Q: The methionine that begins the target's chain sits right in the binding site. The target is an Enterobacter protein with an HNH endonuclease signature motif, or possibly one domain of it.

Target sequence: MEYFKQTQYENYEVSNYGTVRNTKNGKVLEGGISKSSGYRKVSLSVGNKGSKKTVTHEVHRLVAETFLGQHKGLVVDHIDDNPLNNEVSNLRWITQSENILKAKRK

Starting minibinder: DDEDDEAAYRFAELLMSLVEIAMERYRETGDARDYYRALRLLETIIRILEERPPNPRVNELHLRLAKLAAEFDEVKKRFKKQQ

Predicted complex (target, then binder):
């Protein structure tokens, strides 16, 4: 069951499944996959009319920040190791040490 | 205020337990009334949590809600096959 929560970006919501939509027009942002990281990213238009700029944001971070809070110095982990599975239940904030340890166990 | 917030969170936790019961009853009976009860309860929990700012308490509740929502998707697949 999909539900949306307001992000830190005024005109954008994100769902528990990682769907990003614009709240003014209801359009879903598909974004793209970063070739270097393999993470899904979206481009957001931020700011006031006449001074708007584009911000690129990783979807998994946006989901975690919106539903689980922001944790400076931590990284967001995909529990199932699928970098495109951005469901909130598949995400957790971990330390860099924990992330390195997880990578070694694979 | 904090007391009103905590009462809402405890109510959401109660509703989560009721969702689990309704889904289990639906798995046992196939009764559409148990399906719609689980759906209505989930919608209520979402409304309680959707406007709350992040904090450790709310974040845990969102994780539990996300698990229930995923479990409900399996129940929904069965319900749609019966239609």
């Amino acid at each position: 069951m999909e539900y949306f929560k307001q992000t830190q970006y005024e005109n954008y919501e994100v769902s528990n499944y990682g769907t990003v939509r614009n709240t003014k027009n209801g359009k879903v942002l598909e974004g793209g996959i970063s070739k270097s990281s393999g993470y899904r990213k979206v481009s957001l238009s931020v700011g006031n009319k006449g001074s708007k700029k584009t911000v690129t944001h990783e979807v998994h971070r946006l989901v975690a920040e919106t539903f689980l809070g922001q944790h400076k110095g931590l990284v967001v982990d995909h529990i199932d190791d699928n970098p495109l599975n951005n469901e909130v239940s598949n995400l957790r904030w971990i330390t860099q040490s924990e992330n390195i340890l997880k990578a070694k166990r694979k | 205020d904090d007391e009103d917030d905590e009462a809402a969170y405890r109510f959401a936790e109660l509703l989560m337990s009721l969702v689990e019961i309704a889904m289990e009853r639906y798995r046992e009976t196939g009764d559409a009334r148990d399906y719609y009860r689980a759906l209505r309860l989930l919608e209520t929990i979402i409304r309680i949590l959707e406007e709350r700012p992040p904090n450790p308490r709310v974040n845990e509740l969102h994780l539990r809600l996300a698990k229930l929502a995923a479990e409900f998707d399996e129940v929904k697949k069965r319900f749609k096959k019966q239609q």

How do they meet?

A: All structures and outcomes here are computed, and none is measured. Binder helices 2 and 3 gather around target Met1 and Tyr3. Helix 3 also reaches target Tyr17, Phe67 and Leu68, while a binder loop rests against target Gly69.

Q: Each candidate is compared with the parent sequence, the best binder so far. What does changing binder aspartate 73 to phenylalanine do?

A: It is predicted to diminish binding. Asp73, on helix 3, hydrogen-bonds to target Tyr17 and the backbone of target Met1. Phenylalanine's side chain can make neither bond, and the candidate has no reliable docked position.

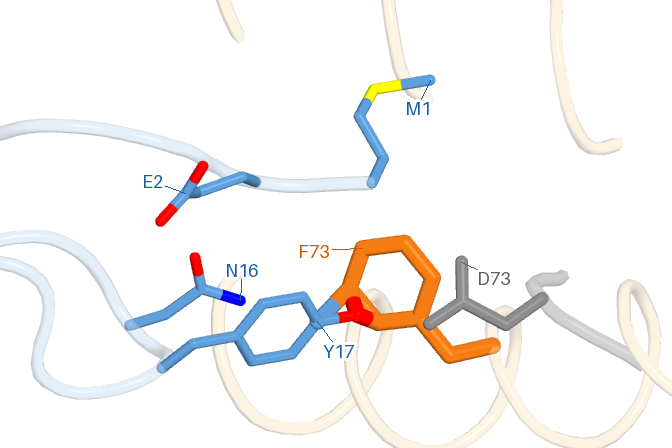
Aspartate 73 to phenylalanine near target Met1, Glu2, Asn16 and Tyr17, with the old side chain gray, the new one orange and target residues blue. Dashes in these pictures mark polar contacts in a single prediction; the description keeps to bonds found in a majority of the models.

Q: What about glutamate 43 to arginine with phenylalanine 72 to proline?

A: Predicted affinity falls. In the parent, Glu43 on helix 2 lies against target Met1, and Phe72 on helix 3 grazes it. The candidate's placement is uncertain. Proline may disrupt the helix, but the charge reversal could also matter.

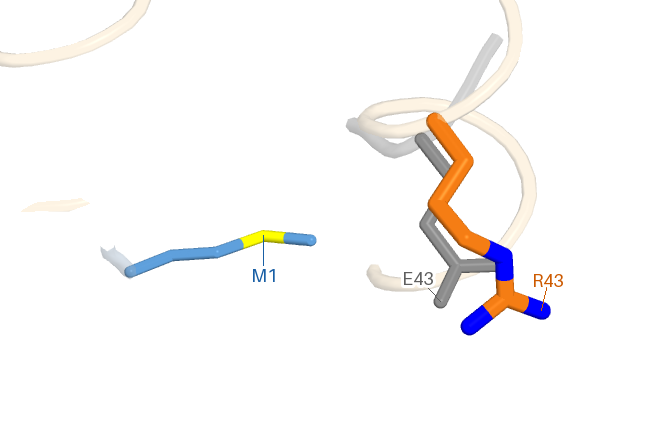
Glutamate 43 to arginine beside target Met1, with the candidate overlaid on the parent's pose.

Q: Alanine 66 to tyrosine?

A: This underperforms in silico. Ala66, on helix 3, only brushes target Tyr3, Val88 and Ser89. With tyrosine no convincing complex forms, suggesting too little room for a ring.

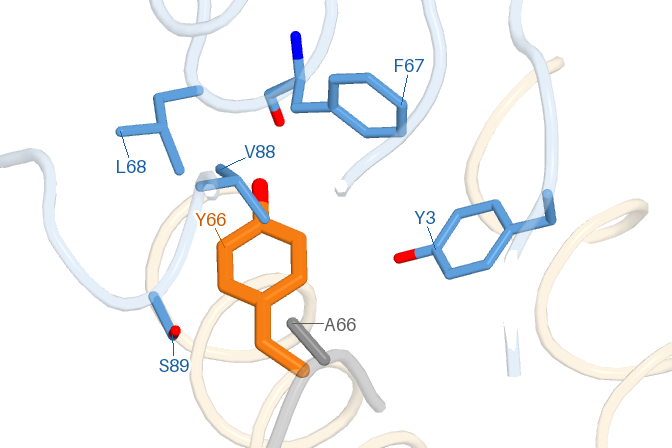
Alanine 66 to tyrosine among target Tyr3, Phe67, Leu68, Val88 and Ser89.

Q: Isoleucine 46 to methionine, together with aspartate 73 to glutamate?

A: The pair ranks worse. Ile46, on helix 2, packs against target Met1 and Tyr3, while Asp73 supplies its hydrogen bonds. Both replacements keep the general chemistry but reach further, which may spoil the fit. The docking becomes doubtful, and neither change can be singled out.

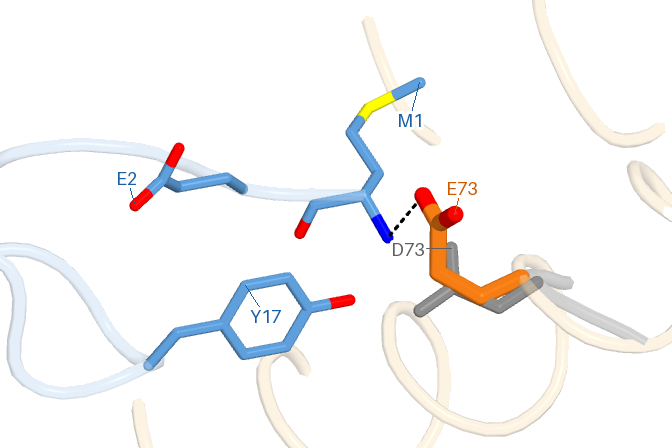
Aspartate 73 to glutamate near target Met1, Glu2 and Tyr17.

Q: Asparagine 59 to glutamine?

A: Predicted affinity rises, and this becomes the parent sequence. Asn59, on helix 3, rests on target Leu68 and hydrogen-bonds to its backbone. Glutamine keeps both contacts and adds a hydrogen bond to target His71, probably because its amide extends further.

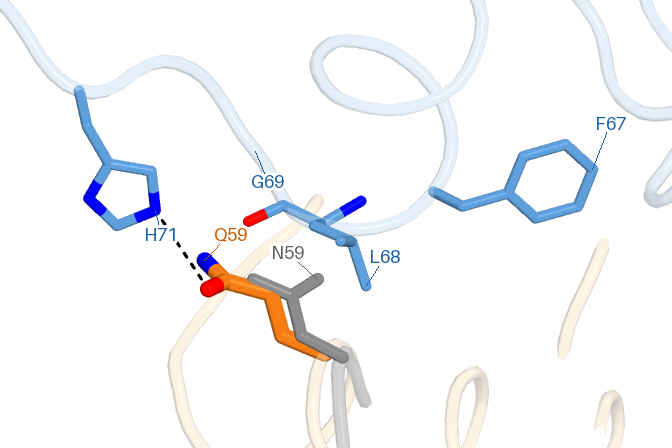
Asparagine 59 to glutamine beside target Phe67, Leu68, Gly69 and His71.

Q: And glutamine 59 to leucine?

A: That is predicted to bind much more weakly. Leucine is similar in size but has no amide for the bonds to target Leu68 and His71, and the binder finds no dependable pose. This spot seems to need a polar tip.

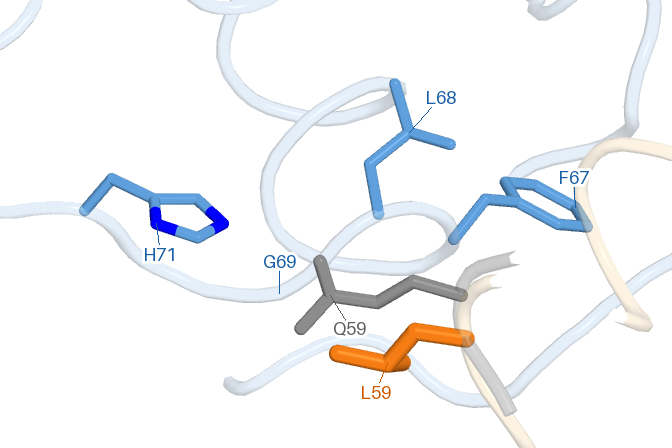
Glutamine 59 to leucine beside target Phe67, Leu68, Gly69 and His71.

Q: Isoleucine 46 to valine?

A: Predicted affinity is about level, so the parent stays. The shorter valine holds target Tyr3 but lets go of Met1. Binder Leu39 and Glu43 also lose Met1, and binder Arg52 loses a backbone hydrogen bond with target Lys5. Why these losses cost so little is unclear.

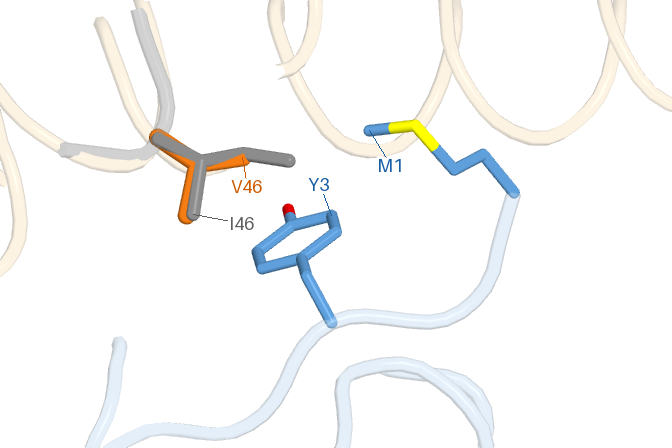
Isoleucine 46 to valine next to target Met1 and Tyr3.

Q: Alanine 70 to glycine?

A: It ranks about the same and is not kept. Ala70, on helix 3, skims target Tyr17, and glycine skims both Tyr17 and Met1. The methyl group apparently contributes little.

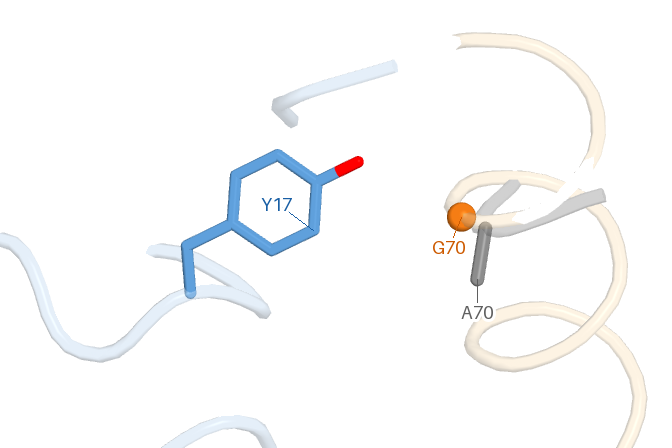
Alanine 70 to glycine near target Tyr17.

Q: Alanine 69 to tyrosine?

A: Predicted affinity falls sharply. Ala69, on helix 3, nestles against target Met1 and Tyr3, close enough for a backbone-to-backbone hydrogen bond with Met1. Tyrosine leaves no credible pose, probably because its bulk prevents that approach.

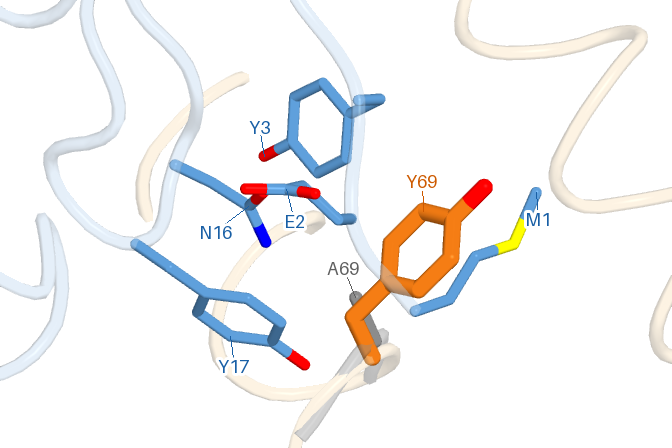
Alanine 69 to tyrosine, overlaid on the parent's pose, with target Met1, Glu2, Tyr3, Asn16 and Tyr17.

Q: What about alanine 69 to leucine?

A: It ranks far worse too, again without a trustworthy complex. Leucine could in principle pack on target Met1 and Tyr3 as alanine does, so the two results suggest that size is the obstacle.

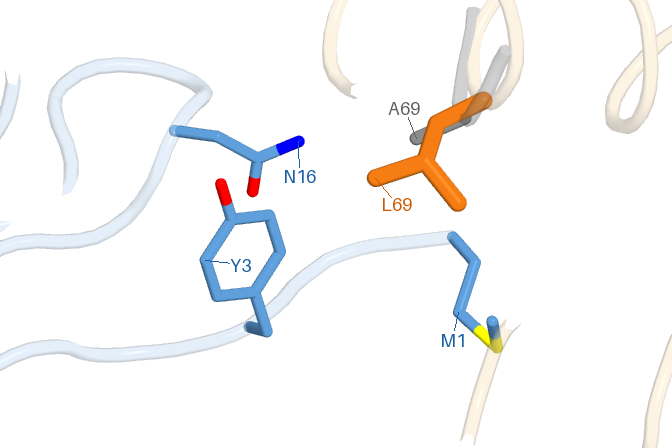
Alanine 69 to leucine near target Met1, Tyr3 and Asn16.

Q: Histidine 62 to leucine?

A: The change is predicted to diminish binding. His62, on helix 3, leans on target Lys5 and Phe67. With leucine the docking is uncertain, so a purely hydrophobic side chain may suit this spot poorly.

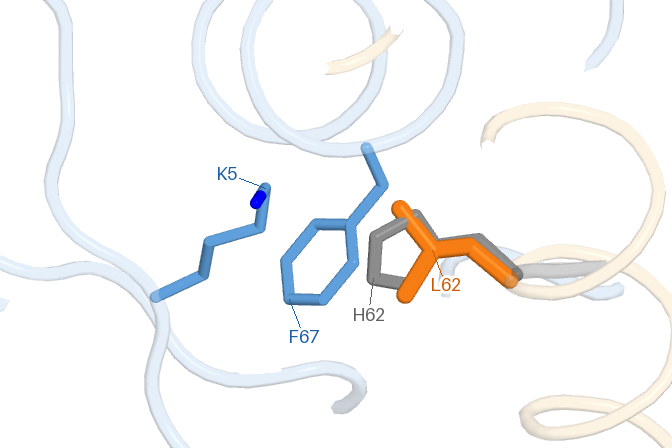
Histidine 62 to leucine beside target Lys5 and Phe67.

Q: Histidine 62 to asparagine?

A: This is predicted to boost binding greatly, and it becomes the parent sequence. Asparagine gives up target Lys5 but stays against Phe67 and hydrogen-bonds to its backbone, which neither histidine nor leucine is seen to do. Binder Gln59 gains packing on target Gly69, and binder Leu63 on target Val88. The backbone bond with Lys5 passes from binder Arg52 to Leu49. A compact amide plausibly seats the helix better.

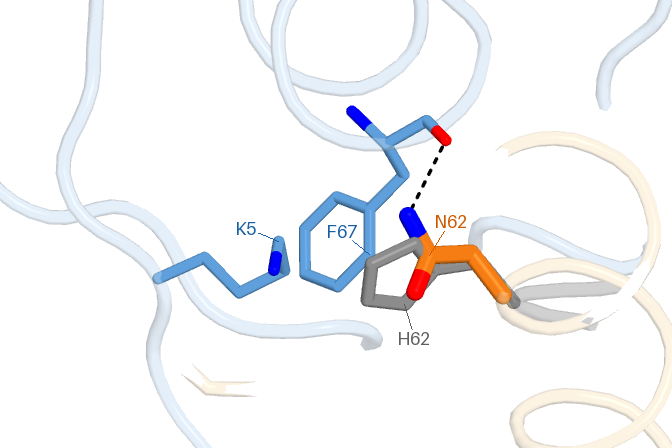
Histidine 62 to asparagine beside target Lys5 and Phe67.

Q: Aspartate 73 to glycine?

A: The candidate underperforms in silico. Glycine hardly reaches target Met1, and the hydrogen bonds to Met1 and Tyr17 vanish, although binder Phe72 now packs on Met1. Since both a large and a tiny replacement do worse, aspartate's bonds are probably what counts.

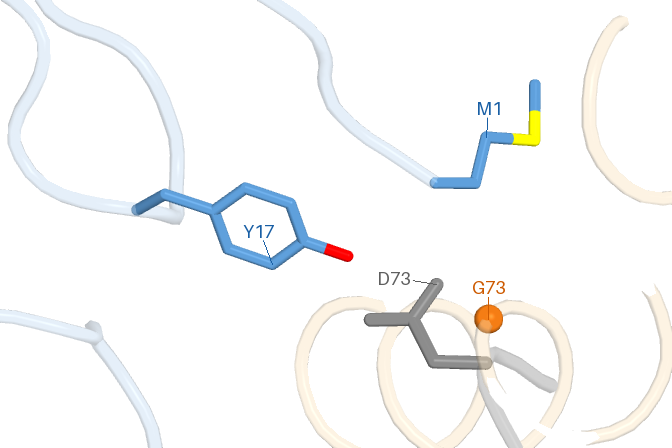
Aspartate 73 to glycine near target Met1 and Tyr17.

Q: Glutamate 43 to leucine?

A: Predicted binding is essentially unchanged, and the parent stands. Leucine lies against target Met1 as glutamate does, while binder Leu39 loses that contact. The charge here seems dispensable.

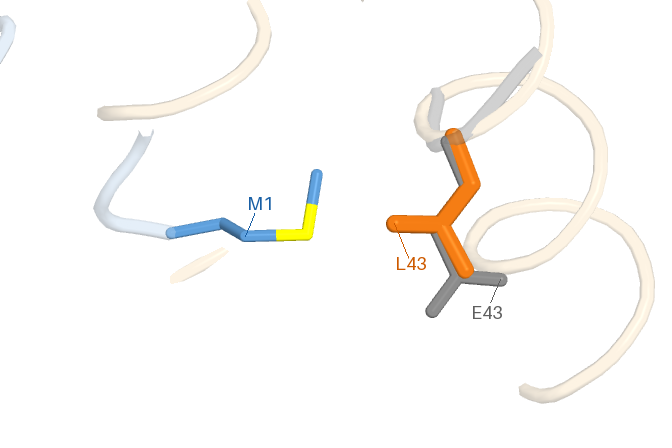
Glutamate 43 to leucine next to target Met1.

Q: Leucine 63 to glutamine?

A: It is predicted to bind more weakly. Leu63, on helix 3, packs against target Val88. Glutamine instead touches target Leu68 and hydrogen-bonds to the backbone of target Leu91, and binder Arg52 regains its bond with target Lys5. The new bonds apparently do not repay burying a polar group and losing hydrophobic contact.

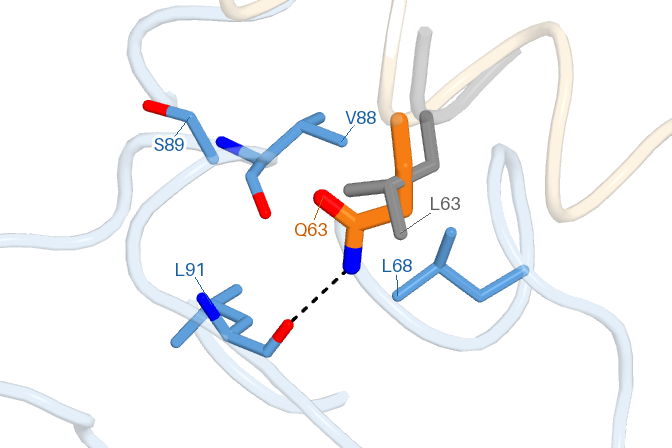
Leucine 63 to glutamine among target Leu68, Val88, Ser89 and Leu91.

Q: Arginine 52 to glutamine with leucine 61 to alanine?

A: Predicted affinity falls. Arg52, in a loop, just grazes target Lys5, and glutamine makes no lasting contact. Position 61, on helix 3, makes none before or after. Yet binder Leu49 loses its bond with target Lys5, Pro54 leaves target Gly69, and Gln59 loses its bond to target Leu68, though binder Leu63 gains packing there. Either change might act indirectly, by shifting the binder's own structure.

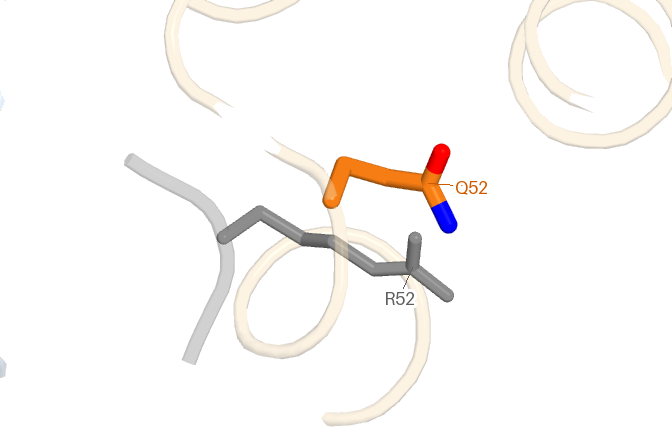
Arginine 52 to glutamine, with no target residue near enough to draw.

Q: Proline 54 to leucine with alanine 70 to valine?

A: The pair outperforms the parent sequence in silico and replaces it. Leu54 rests on target Gly69 as the loop's proline does, and Val70, like alanine, only brushes target Tyr17, Glu87 and Ser89. Binder Glu43 loses target Met1, while binder Leu49 and Gln59 lose their bonds with target Lys5 and Leu68, respectively. The contacts do not explain the gain, and neither change can take the credit alone.

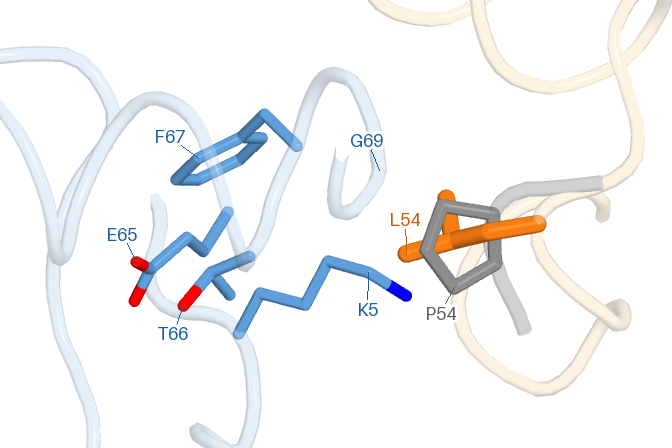
Proline 54 to leucine near target Lys5, Glu65, Thr66, Phe67 and Gly69.

Q: Leucine 65 to methionine with phenylalanine 72 to histidine?

A: Predicted affinity falls steeply. On helix 3, Leu65 packs against target Tyr3 and Phe72 against target Met1. The candidate has no reliable placement. A more flexible chain and a more polar ring may loosen this hydrophobic cover, though their effects cannot be separated.

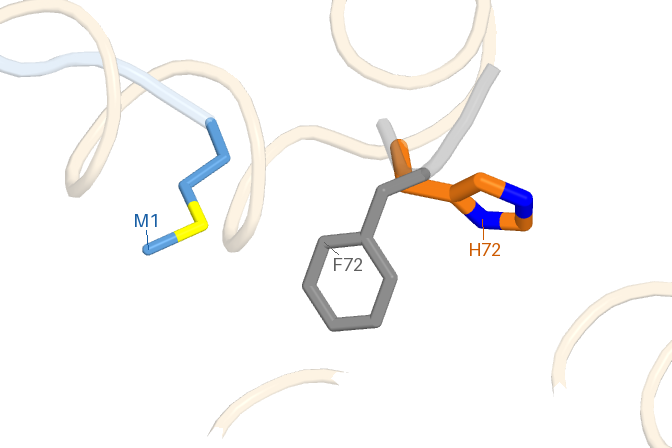
Phenylalanine 72 to histidine beside target Met1, with the candidate overlaid on the parent's pose.

Q: Which design comes out best overall?

A: The one carrying asparagine 59 to glutamine, histidine 62 to asparagine, proline 54 to leucine and alanine 70 to valine. It ranks far better than the start, and its interface is predicted with confidence.

Final sequence: DDEDDEAAYRFAELLMSLVEIAMERYRETGDARDYYRALRLLETIIRILEERPLNPRVQELNLRLAKLAVEFDEVKKRFKKQQ

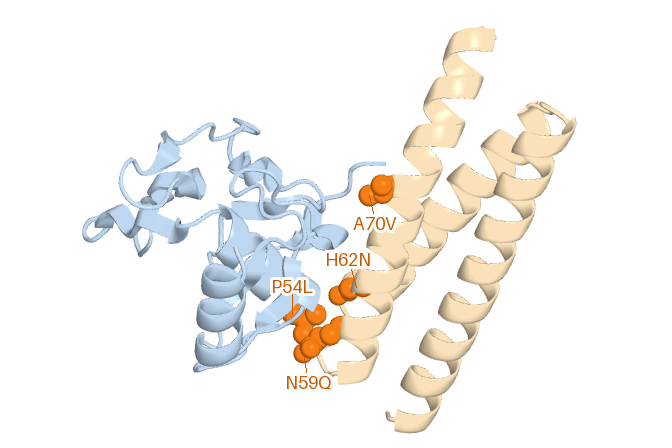
The whole final complex, with the target pale blue, the binder pale orange and the side chains that differ from the start as orange spheres.

Q: What does this target want from a binder?

A: The predictions favor a hydrophobic cradle for target Met1 and Tyr3, formed here by binder Leu39, Leu42, Ile46, Leu65 and Phe72. Small residues at binder positions 66 and 69 appear to let helix 3 come close enough for backbone hydrogen bonds.

They also favor well-placed polar groups: binder Asp73 for target Met1 and Tyr17, Asn62 for the backbone of target Phe67, and Gln59 for target His71. Binder Leu63 suits target Val88, and Leu54 covers target Gly69. Binder positions 43 and 70 look more forgiving, and 46 accepts valine.

The predictions argue against bulk at binder positions 66 and 69, leucine at 59 or 62, glutamine at 63, and giving up the aspartate at 73.